# Design review: a minibinder against a DUF4145 protein

The target is a DUF4145 domain-containing protein from Lacipirellula parvula: MFIVAPCYKPPKKKSKAWPKLECPPIDGDLLVDARALYDGGNLVAAAMTARVEIERQLTTLALKYPKFGSGWQGIGRTAVWLFDRRILRSNTFDSVMAAADVGNRAAHGQLVTKTEVLNMLGAVESLRYTVRRKGGVA

The starting design is a 93-residue minibinder: MSLIDDLKAVAEEILEIVRENRPITEEFMRKLRRAARRVKREVKSYSPEEQEVISYTGNFFNLAADYEGDPASYPSMEFEAENYLKELDKLQQ

The site is mostly helical, and the binder meets it with helices 3 and 4. On helix 3, binder E52 and Y56 lie against target T115, while binder N62 and D66 reach target N91 and R89, respectively. Helix 4 covers target R35, Y38, L118, L121 and E125, a mix of charged and hydrophobic side chains. Mutations always refer to the binder.

All structures and binding effects here are computed, and none is a laboratory measurement.

## 1. F79->D

Binder F79, on helix 4, rests against target R35, Y38, L118 and L121. The predicted affinity of the F79->D variant, set against the starting design, comes out far behind. No reliable pose emerges, perhaps because a carboxylate is costly to bury beside leucines.

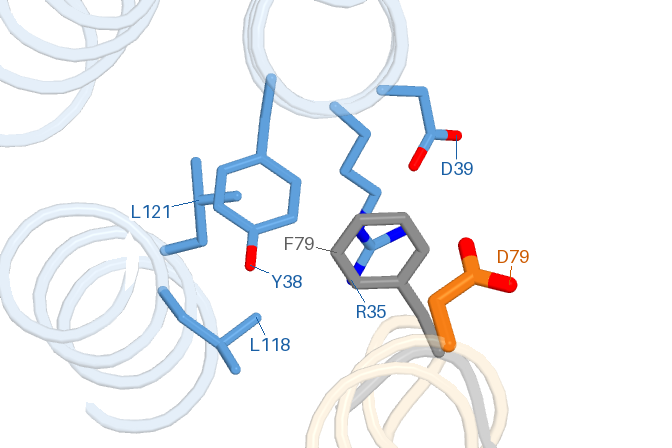
F79->D laid onto the earlier pose, with the old side chain gray, the new one orange, and target R35, Y38, L118 and L121 blue. Only one of the repeated predictions is pictured each time, with dashes for its possible hydrogen bonds; only those that persist from model to model count as bonds in the text.

## 2. M77->L

Binder M77, on helix 4, has no consistent target contact. Applied to this binder, M77->L is predicted to be highly detrimental to binding. The binder's placement becomes uncertain, which the contacts do not explain.

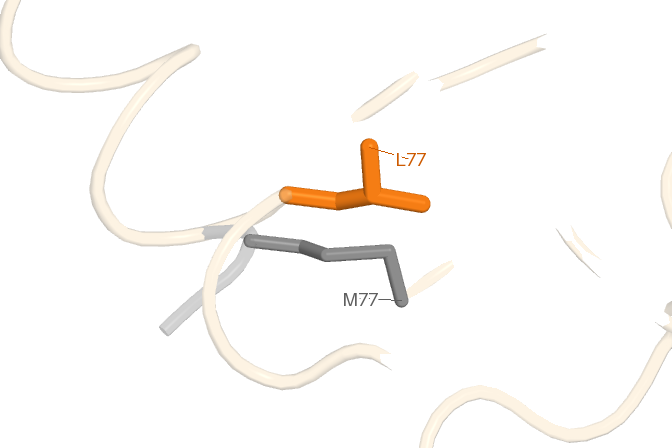
M77->L, with no target residue near enough to draw.

## 3. F79->L

F79->L puts a smaller hydrophobic group where the ring meets target R35, Y38, L118 and L121. This variant is expected to bind much more weakly than the running best. It has no dependable pose, suggesting that hydrophobicity alone is insufficient here.

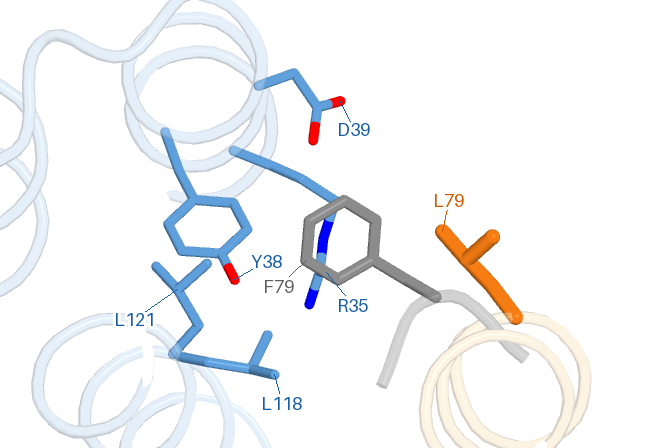
F79->L beside target R35, Y38, L118 and L121.

## 4. A72->H

Binder A72, on helix 4, grazes target E125 and R132. The modelled affinity of A72->H comes out behind the running best. The complex is poorly defined, possibly because the ring lacks room.

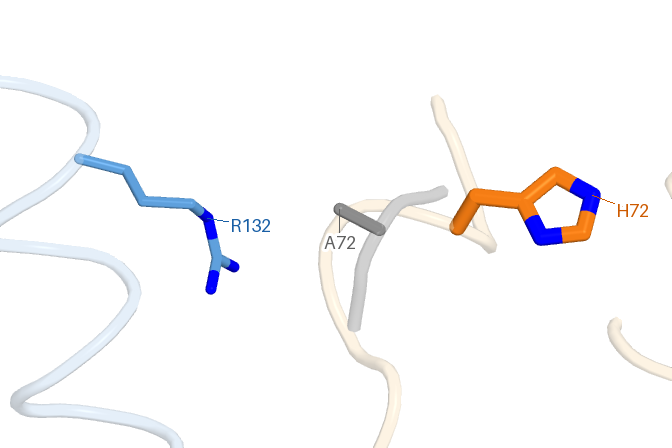
A72->H laid onto the earlier pose, near target R132.

## 5. S73->P

Binder S73, next along the helix, also brushes target E125 and R132. S73->P is predicted to be detrimental to binding. No clear docking results; proline removes a hydroxyl and constrains the backbone, and either could matter.

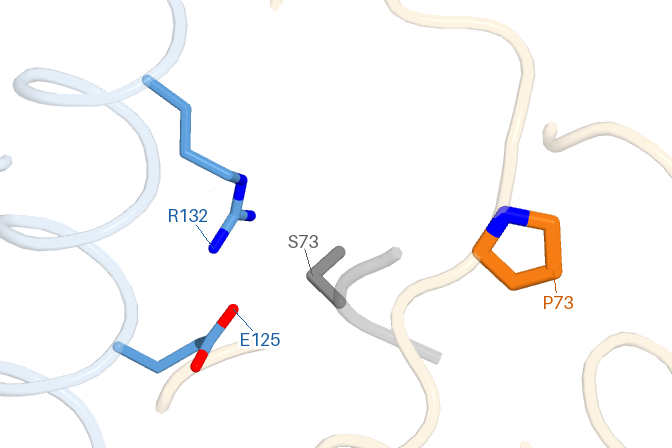
S73->P laid onto the earlier pose, near target E125 and R132.

## 6. N83->E

Binder N83, on helix 4, lies against target Y38 and L118. With N83->E, the binder is expected to bind more weakly than the running best. Its pose is unresolved, and a longer, charged side chain may suit this patch poorly.

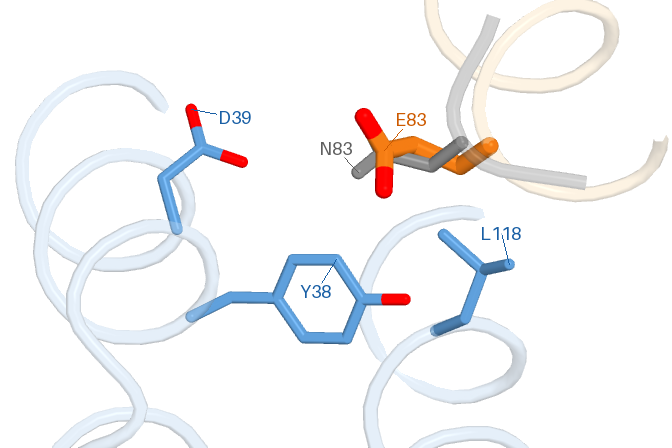
N83->E beside target Y38, D39 and L118.

## 7. F79->N

F79->N replaces the ring touching target R35, Y38, L118 and L121 with a small amide. Its computed affinity comes out far ahead, making this the running best.

The pose shifts, and N79 touches only target R35. Binder Y56 trades target L118 for E116, binder N59 leaves target G122 and hydrogen-bonds to N119, and binder L63 meets target N91. Since aspartate and leucine both fare badly, a neutral polar group may be what permits this arrangement.

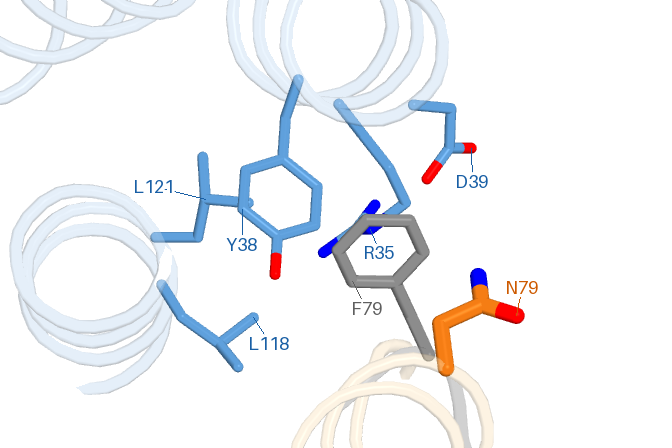
F79->N beside target R35, Y38, L118 and L121.

## 8. Y84->W

In the shifted pose, binder Y84 on helix 4 touches target L118. Y84->W is predicted to be highly beneficial for binding, and is carried forward with N79.

W84 spans target T115, L118 and N119, so the larger ring probably buries more surface. Binder L63 gains target S126 and binder D66 gains target R89, though binder R33 also nears that like charge. Binder E52 loses its packing against target T113, and binder N59 its hydrogen bonds to target S95 and N119.

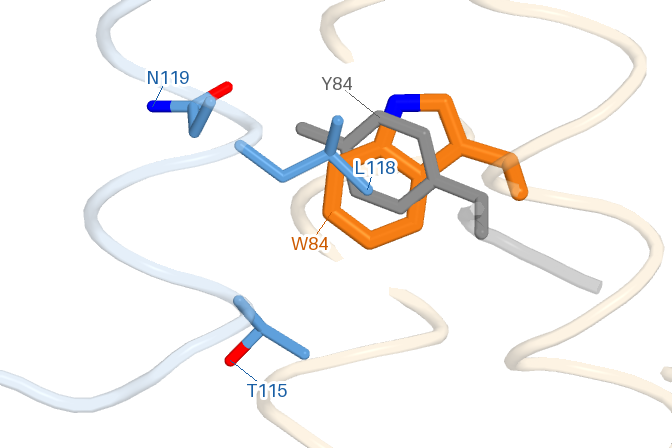
Y84->W beside target T115, L118 and N119.

## 9. Y56->L

Binder Y56, on helix 3, covers target T115, E116 and N119. The Y56->L variant is expected to bind more weakly than the running best. Leucine keeps T115 and N119 but misses E116, and binder A72 loses target R132. Tyrosine's longer reach seems useful.

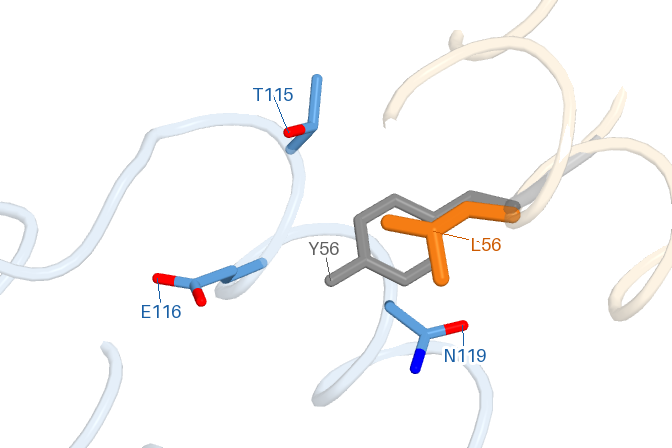
Y56->L beside target T115, E116 and N119.

## 10. W84->N

W84->N removes the indole lying across target T115, L118 and N119. Its predicted affinity, set against the running best, comes out far behind. No trustworthy pose remains, plausibly because a small amide cannot cover the same surface.

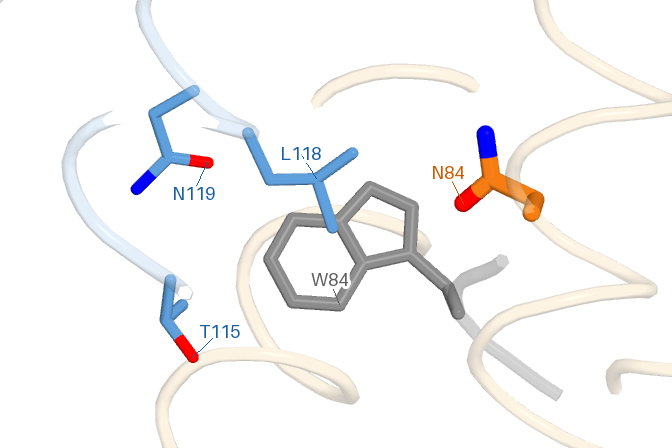
W84->N beside target T115, L118 and N119.

## 11. E52->K

Binder E52, on helix 3, hydrogen-bonds to target T113 and T115, close to the like charge of target E116. E52->K is predicted to be roughly neutral for binding, and is not kept. Lysine exchanges those contacts for a salt bridge to E116, so gain and loss may cancel.

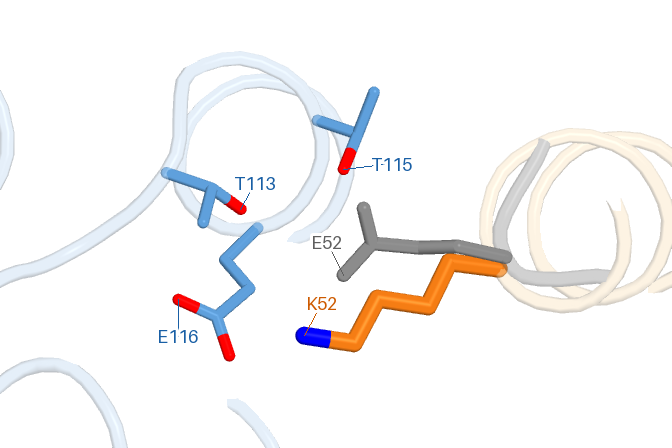
E52->K beside target T113, T115 and E116.

## 12. E87->L

Binder E87, on helix 4, leans on target T115. With E87->L, binding is expected to be much weaker than in the running best. The docking becomes uncertain. A polar or acidic group may be needed, though the lone contact does not explain so large an effect.

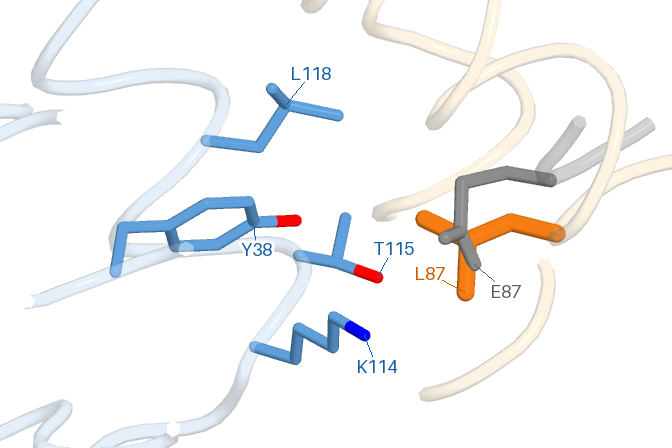
E87->L beside target Y38, K114, T115 and L118.

## 13. E52->Y

E52->Y substitutes a ring for the glutamate bonded to target T113 and T115. The modelled affinity comes out far behind the running best, without a credible pose. As lysine is tolerated, rigid bulk is a likelier cause than loss of the negative charge.

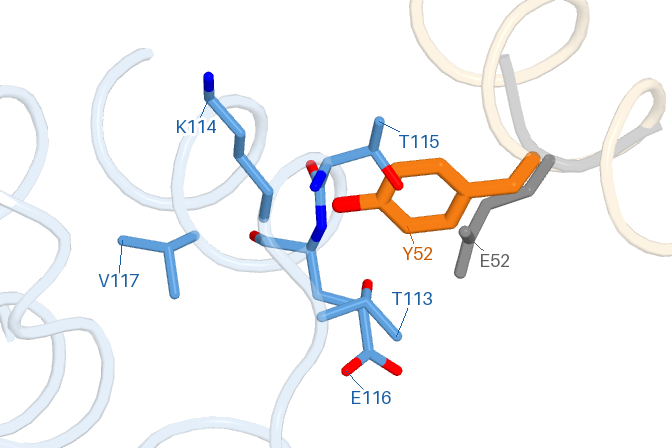
E52->Y laid onto the earlier pose, near target T113, T115 and E116.

## 14. D70->V

Binder D70, in the loop before helix 4, touches target Y129 and forms a salt bridge with target R132. D70->V is predicted to be highly detrimental to binding. Valine retains Y129, but the bridge disappears, as does binder A72's contact with R132. The charge pair probably anchors this loop.

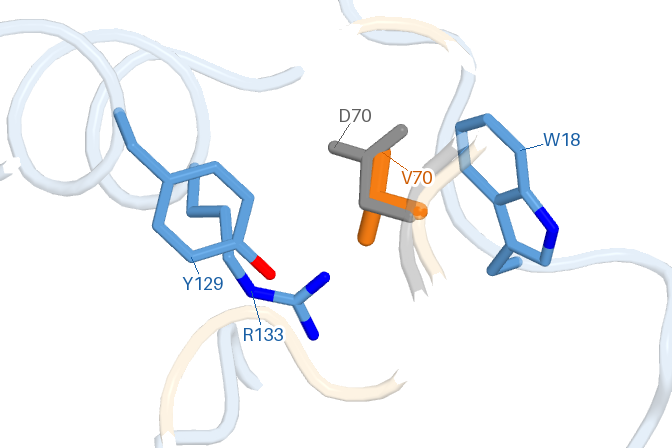
D70->V with the old binder laid onto the new pose, near target W18, Y129 and R133.

## 15. E68->Y

Binder E68, in the same loop, forms a salt bridge with target R89. The E68->Y variant is expected to bind more weakly than the running best. Tyrosine finds no lasting contact, and binder D66 also loses its bridge to R89. These losses apparently outweigh separating binder R33 from that arginine.

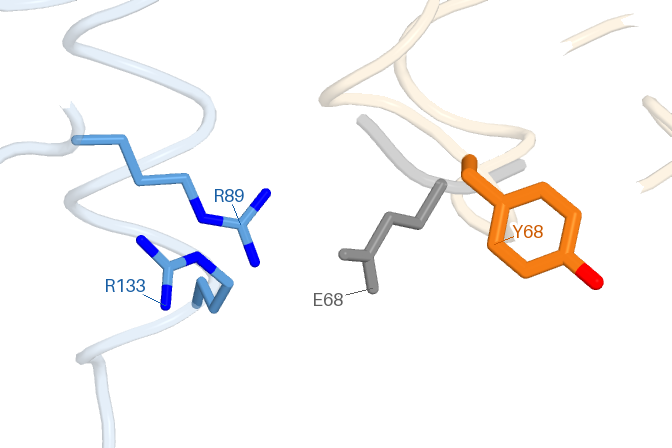
E68->Y beside target R89 and R133.

## 16. S73->H

Binder S73 now hydrogen-bonds to target R132. The computed affinity of S73->H comes out ahead, and the mutation joins N79 and W84 in the running best.

Histidine keeps that bond, adds one to target E125, and lies against both E125 and target Y129. A ring that both packs and hydrogen-bonds likely suits this charged, aromatic patch, even though binder D66 loses its packing and salt bridge with target R89.

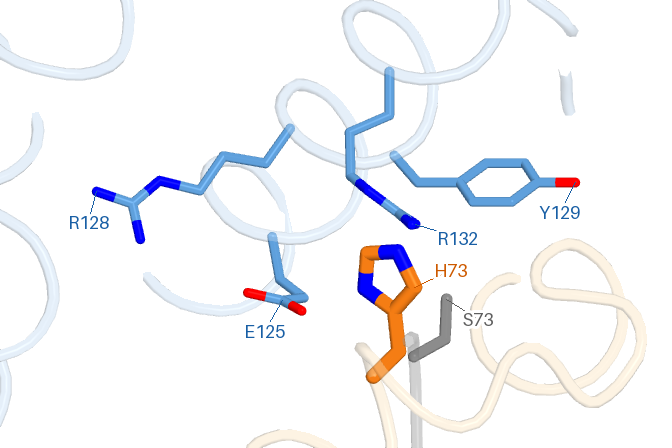
S73->H beside target E125, R128, Y129 and R132.

## 17. N83->R

Binder N83 now touches only target L118. Applied to this binder, N83->R is predicted to be highly detrimental to binding. No settled pose is found. Glutamate also loses ground in the earlier design, suggesting that long side chains of either charge fit poorly.

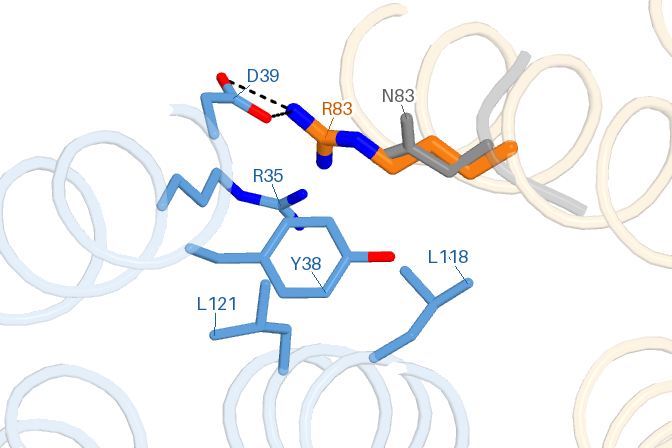
N83->R beside target R35, Y38, D39 and L118.

## 18. W84->I

W84->I places a branched aliphatic group where the indole covers target T115, L118 and N119. This variant is expected to bind much more weakly than the running best, and cannot be placed reliably. Together with the asparagine and tyrosine results, this points to a need for broad aromatic surface.

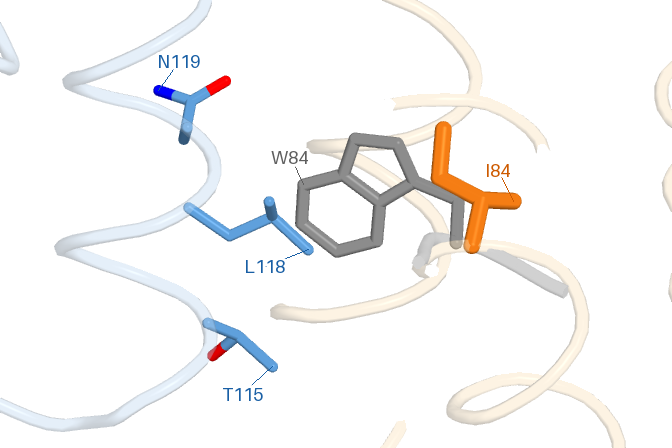
W84->I laid onto the earlier pose, near target T115, L118 and N119.

## The overall best and what the target favors

The overall best carries S73->H + F79->N + Y84->W and is predicted to bind far better than the start, with a confidently modelled interface.

Its sequence is: MSLIDDLKAVAEEILEIVRENRPITEEFMRKLRRAARRVKREVKSYSPEEQEVISYTGNFFNLAADYEGDPAHYPSMENEAENWLKELDKLQQ

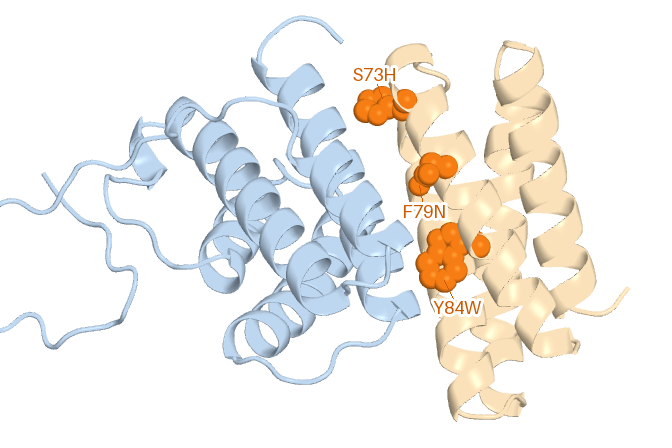
The final complex, with the target pale blue, the binder pale orange and the side chains that differ from the start as orange spheres.

Around target T115, E116, L118 and N119, the predictions favor large aromatics: tryptophan at binder position 84 and tyrosine at 56. They prefer small neutral amides at binder 79 and 83, and glutamate at 87. Binder 52 accepts either glutamate or lysine, both flexible and charged.

At the arginine-rich end of the site, they favor an acidic binder loop, with E68 pairing with target R89 and R133, and D70 with target R132. Histidine at binder 73 links target E125, Y129 and R132. Binder Y67, S76 and E80 also engage target Y129, E125 and R35, respectively, but no variant tests them.

On the binder, the predictions argue against shrinking the aromatics, replacing the acids at 52, 68, 70 or 87 with hydrophobic or aromatic groups, and putting charge at 79 or 83. In the starting design they also disfavor histidine at 72, proline at 73 and leucine at 77 or 79. Position 77 deserves particular care, since even a conservative mutation there is predicted to be costly despite the lack of a steady target contact.